# Designing a minibinder for MJ0282

The target is the uncharacterized protein MJ0282 from Methanocaldococcus jannaschii.

Target sequence: MKMFHKIYFGDSVVKLTEEMVKSLENEIVFIATASKDGVPNVAAMRAIKVLDAEKGIVLIADNFMNKTLKNILENPKVALTTANCKDMPYQYKGTAEYYKEGEYLKIAEEVDKALKPDLKPKGAVVIKITEIYNLKSGPDAGKLIAKDE

Starting binder: GSLFDLLFLKFNADMGDDKEENLKNAAILKQFAEEELEELEEEGDDSEERFEMIEMLKQFIQFLEEMMAAIRAS

Backbone model:
Amino acid sequence: MKMFHKIYFGDSVVKLTEEMVKSLENEIVFIATASKDGVPNVAAMRAIKVLDAEKGIVLIADNFMNKTLKNILENPKVALTTANCKDMPYQYKGTAEYYKEGEYLKIAEEVDKALKPDLKPKGAVVIKITEIYNLKSGPDAGKLIAKDE
Amino acid sequence: GSLFDLLFLKFNADMGDDKEENLKNAAILKQFAEEELEELEEEGDDSEERFEMIEMLKQFIQFLEEMMAAIRAS
Repeated sequence: MKMFHKIYFGDSVVKLTEEMVKSLENEIVFIATASKDGVPNVAAMRAIKVLDAEKGIVLIADNFMNKTLKNILENPKVALTTANCKDMPYQYKGTAEYYKEGEYLKIAEEVDKALKPDLKPKGAVVIKITEIYNLKSGPDAGKLIAKDE
Repeated sequence: GSLFDLLFLKFNADMGDDKEENLKNAAILKQFAEEELEELEEEGDDSEERFEMIEMLKQFIQFLEEMMAAIRAS
């Protein structure tokens, strides 16, 4: 009959540190997505806000998404990274949802207004971060820092 | 990096196969570039950095115009 879609997380969440929040909101962020058939795409993103660091919730305003949006709508798994090798770089994995209306769209509008007043988003991508990996060079490169179980 | 530079990267990296959407996005980017160019030219700053930025914006606007023309012709 009716399927219950809501994912149940209990207390398992991935927390973003203050350093991670600053990195995501202030650096160039690359988002990796894939079609349902696994065809990859990567795009640079800047209109990003961390909605809830304790729960690992990140919003990206959709200004010019094309292949990225097509992929997210058919495959919600995403990865994010920043390219600034002077800071402690991280790789984030998560699941994305797309909103064309409601509270998340309003937040995306505020994010855009802060960047360019005439910029209007088509929608908002909201990502629940589920894994974080260390990308800093050295003995811990590639190691898992946090994971939502 | 300025917002303009990041939008330019995003557009080039994420442009799809939809001609009408590509035209719309290019027109928006062109409008933003034209606005920034007008502001820089009105400020009257002679710095080499500002001159280089003005030339970059002019080249970017020309690129967008040529791309839109090519899309319309295809």

All structures and outcomes here are predictions, with no binding measurements behind them.

Trial 1. Problem: What do the binder swaps L3V and D14T in helix 1 and N22Q in helix 2 achieve? Solution: The variant ranks as poorly as the start, which remains the current lead. Neither settles convincingly on the target, so there are no reliable contacts to compare.

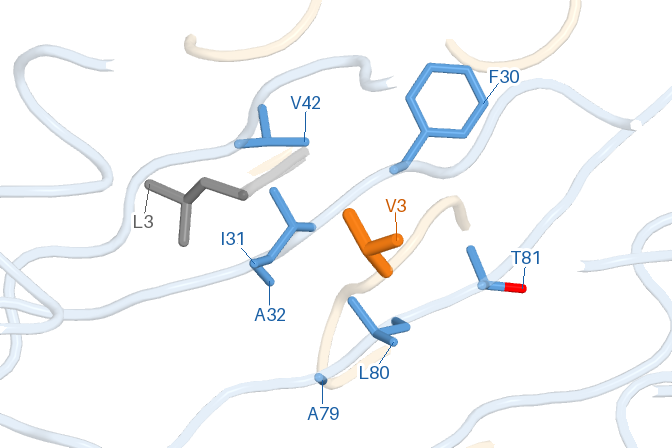
L3V near target F30, V42 and L80, with the old binder overlaid on the new pose (old side chain gray, new one orange, target residues blue). Only one of the repeated predictions is pictured each time, with dashes for its possible hydrogen bonds; a bond that most other predictions lack is treated as absent in the text.

Trial 2. Problem: How does the binder fare with L3D and K10Y in helix 1 and N25F in helix 2? Solution: Its ranking stays just as low, and the swaps are dropped. Its placement is still too uncertain to interpret.

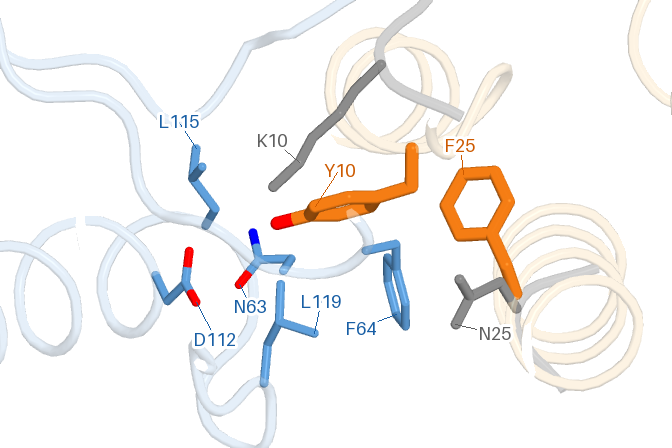
K10Y and N25F near target F64, L115 and L119, with the old binder overlaid on the new pose.

Trial 3. Problem: What happens with K10Q in helix 1 and F32L in helix 2? Solution: The design ranks higher and becomes the current lead. It now has a defined pose, with binder Q10 grazing target A44, M45, N63 and F64, and binder L32 resting against target K116 and D118. Neutral glutamine may suit its uncharged neighbors better than lysine, but either swap could be responsible.

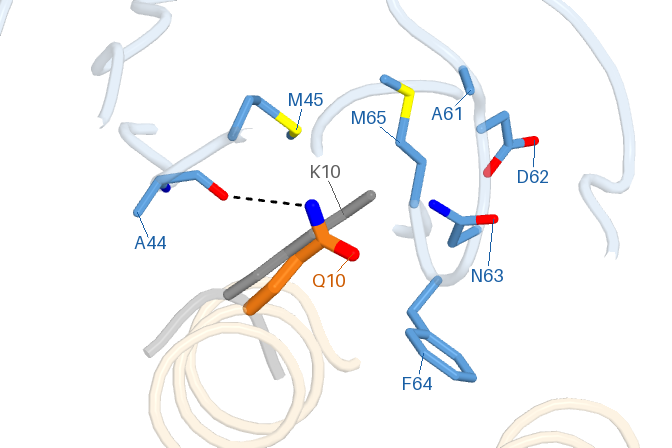
K10Q beside target A44, M45, N63 and F64.

Trial 4. Problem: What follows from I28E and E36D, both in helix 2? Solution: The modelled interface improves slightly, and both are kept. Binder E28 lies against target F64 as isoleucine did and adds a salt bridge to target K122, which loses its bridge to binder E21. Glutamate can do both because a short hydrocarbon stem carries its charged tip. Binder D36 preserves a bridge to target K116, though it sits near the like-charged target D118.

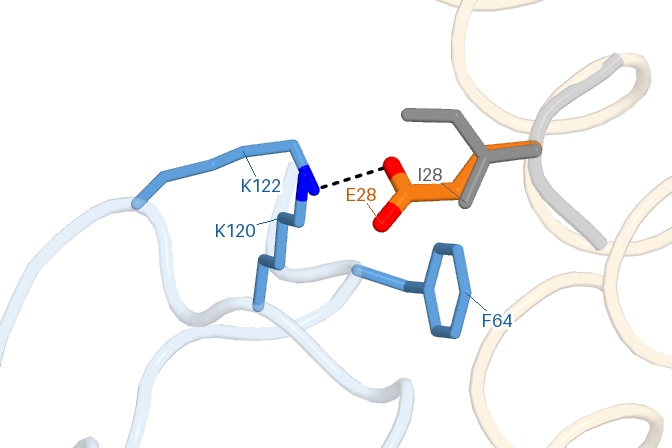
I28E beside target F64, K120 and K122.

Trial 5. Problem: How do G1Q at the N-terminus, L3I in helix 1 and E21K in helix 2 affect the design? Solution: Predicted affinity increases slightly, so all three carry forward. Binder I3 reaches target L115 as well as K116, and binder L7 gains contact with target L119. Where binder E21 only skimmed target M65 and N66, K21 hydrogen-bonds to the former's backbone and leans on the latter. Binder Q1 finds no stable partner, so the other two swaps seem likelier contributors.

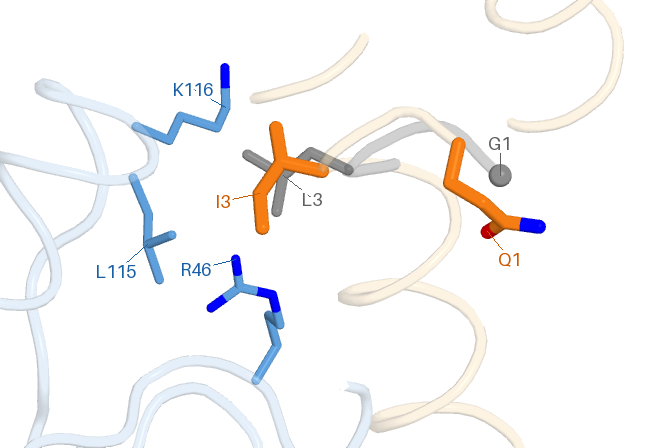
L3I and G1Q, shown with target R46, L115 and K116.

Trial 6. Problem: What is the effect of L6V and A13Q, both in helix 1? Solution: The pair is computed to be favorable and joins the current lead. Binder V6 retains leucine's contacts with target I28 and R46. Binder A13 only brushed the target, whereas the longer Q13 meets target A43 and hydrogen-bonds to the backbone of target A44, as binder Q10 now also does. These amide-to-backbone bonds plausibly explain the gain, although neither swap is tested alone.

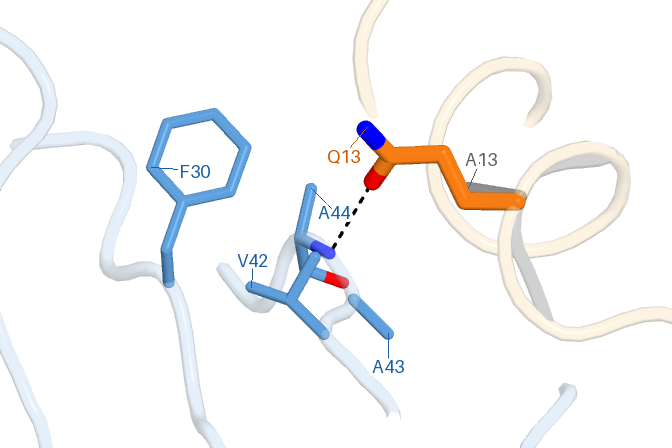
A13Q beside target F30, V42, A43 and A44.

Trial 7. Problem: Where do Q1M at the N-terminus and I3Q and D14T in helix 1 take the design? Solution: It ranks far lower, losing its defined pose, and the current lead stands. In that lead, binder D14 hydrogen-bonds to target N41 and T68 and to the backbone of target N66 through T68, while binder I3 nestles against target R46, L115 and K116. Threonine probably cannot reproduce the carboxylate's bonds, and polar glutamine may weaken the packing, but their effects cannot be separated.

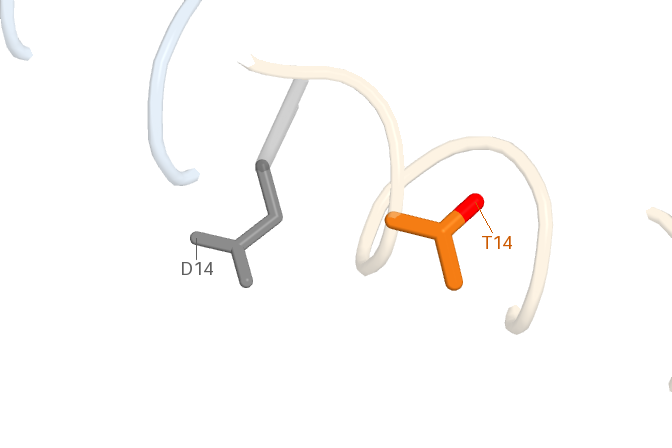
D14T, with the old binder overlaid on the new pose and no target residue near enough to draw.

Trial 8. Problem: What comes of F11V in helix 1, G16T in the following loop and E35R in helix 2? Solution: The variant is predicted to bind worse and is set aside. Binder V11 sits more snugly on target F64, binder T16 does likewise on target N66 and K67, and binder R35 turns a repulsion with target D118 into a salt bridge. New backbone hydrogen bonds also appear. However, binder L7 leaves target L119, binder D14 leaves target A43, and binder K21 loses its bond to target M65. These losses may outweigh the gains.

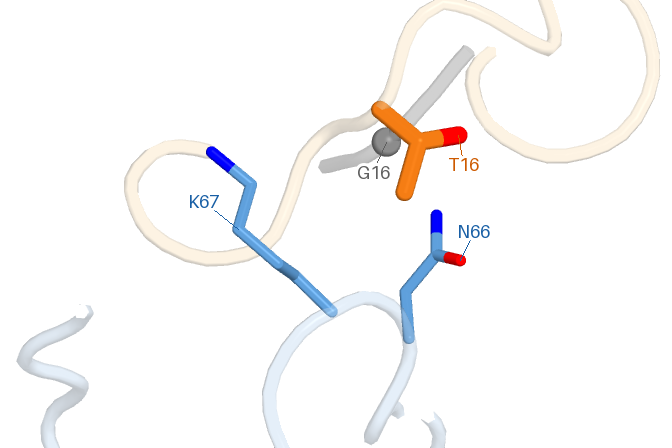
G16T beside target N66 and K67.

Trial 9. Problem: How does the design respond to N25D in helix 2 and M67L in helix 3? Solution: Predicted affinity increases, making this the current lead. Binder D25 keeps asparagine's contact with target F64 and adds a salt bridge to target K122, supplying charge with little change in shape. Binder position 67 has no lasting target contact before or after, so the bridge is the likelier explanation.

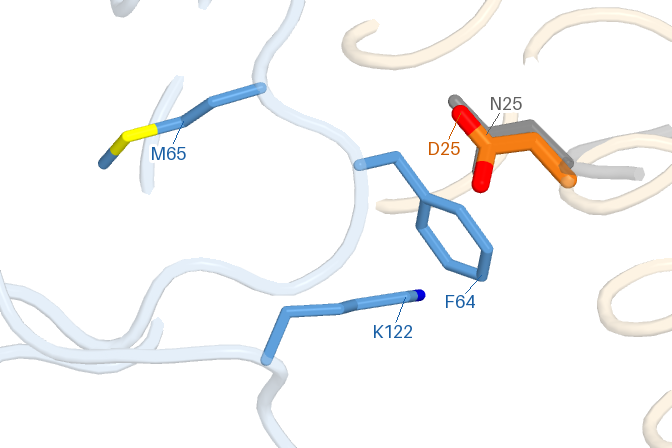
N25D beside target F64, M65 and K122.

Trial 10. Problem: What about D14N in helix 1 with D25V in helix 2? Solution: The modelled interface deteriorates sharply, leaving no reliable pose, and neither swap is kept. Valine cannot form binder D25's bridge to target K122. Asparagine replaces one of binder D14's hydrogen-bond-accepting oxygens with a donor, which may upset the network around target N41 and T68. Either lost carboxylate, or both, could account for the drop.

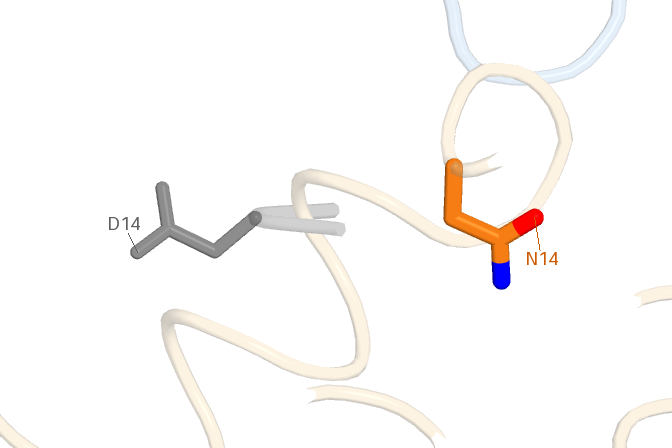
D14N, with the old binder overlaid on the new pose and no target residue within drawing range.

Trial 11. Problem: What changes with I3L in helix 1 and E28A and D36E in helix 2? Solution: The set is computed to be unfavorable, so the current lead stays. Binder L3 holds target L115 but gives up target R46 and K116. Binder A28 loses the bridge to target K122 and scarcely reaches target F64, while binder E36 still pairs with target K116. Elsewhere in the binder, Q1 and F4 gain contacts, but V6 and L7 shed some. Rearranged packing and the missing bridge may both contribute.

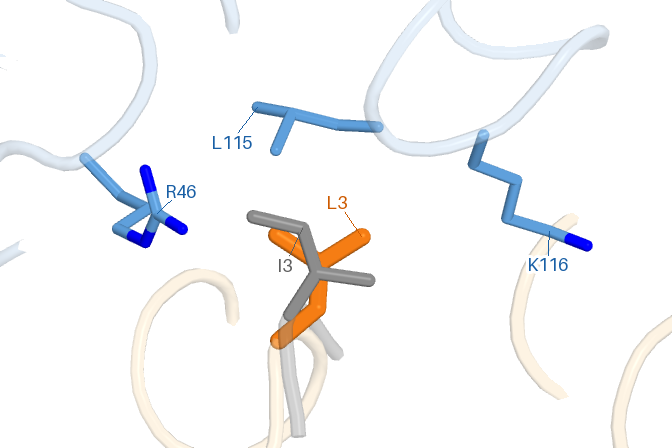
I3L beside target R46, L115 and K116.

Trial 12. Problem: How do F4I in helix 1 and M53D and A70K in helix 3 play out? Solution: The design is predicted to bind better, and all three are adopted. None of these positions steadily touches the target, before or after. Binder E35 gains a bridge to target K116 and binder F11 loses contact with target F64, but the contacts do not clearly explain the result.

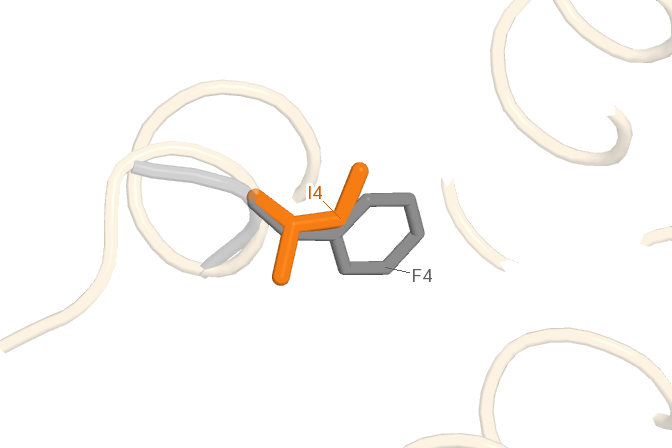
F4I, with no target residue close enough to show.

Trial 13. Problem: What results from L7I in helix 1 and E35K in helix 2? Solution: Predicted affinity is about the same, and the current lead is retained. Binder K35 bridges to target D118 instead of K116, relieving a like-charge pairing. Binder I7 keeps target F64 and L119 but loses N63, and binder Q10 loses its hydrogen bonds to the target backbone. The gains and losses may roughly cancel.

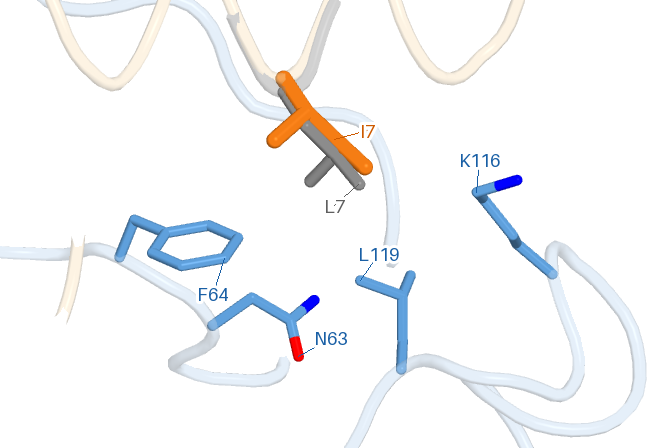
L7I beside target N63, F64, K116 and L119.

Trial 14. Problem: What do K21E in helix 2 and F51R in helix 3 bring? Solution: The variant ranks lower and is discarded. Binder E21 bridges to target K122 but forfeits lysine's contacts with target M65 and N66. Binder D25 gains a hydrogen bond to target N66, while binder I3 and L7 lose some packing. Together with trial 5, this suggests a preference for lysine at binder position 21, although binder R51, with no stable target contact, could act indirectly.

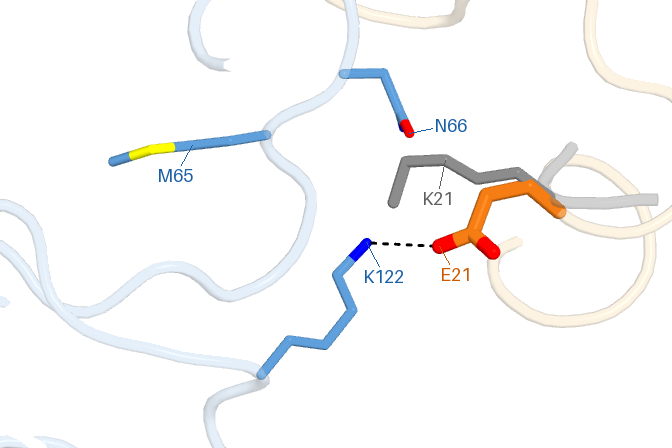
K21E beside target M65, N66 and K122.

The best design overall comes from trial 12 and ranks far higher than the start, with a confidently predicted interface. It carries G1Q, L3I, F4I, L6V, K10Q, A13Q, E21K, N25D, I28E, F32L, E36D, M53D, M67L and A70K.

Final binder: QSIIDVLFLQFNQDMGDDKEKNLKDAAELKQLAEEDLEELEEEGDDSEERFEDIEMLKQFIQFLEELMAKIRAS

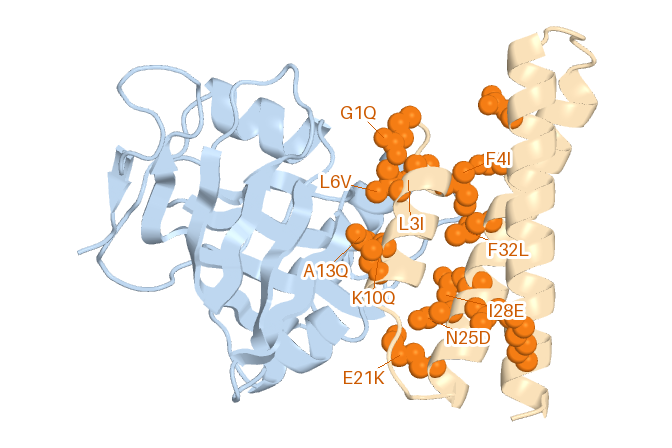
The final complex, with the target pale blue, the binder pale orange and side chains that differ from the start as orange spheres.

Against this target, the predictions favor a helix 1 that begins with nonpolar packing and ends with hydrogen bonds. Aliphatic binder residues I3, V6 and L7 cover target I28, R46, F64, L115 and L119. The amides of binder Q10 and Q13 engage the target backbone at A44, and binder D14 sets a carboxylate among target N41 and N66 through T68.

On helix 2, the models favor binder K21 reaching the backbone of target M65, and acids at binder positions 25 and 28 that lie against target F64 while pairing with target K122. Binder L29 and L32 add nonpolar packing, and an acid at binder position 36 pairs with target K116.

The predictions argue most strongly against replacing binder D14, since both large drops include such a swap, though always alongside others. They also discourage removing the acids at binder positions 25 and 28 or replacing binder I3. Finally, a new salt bridge brings no predicted benefit in the trials where existing packing and hydrogen bonds to the target backbone are lost with it.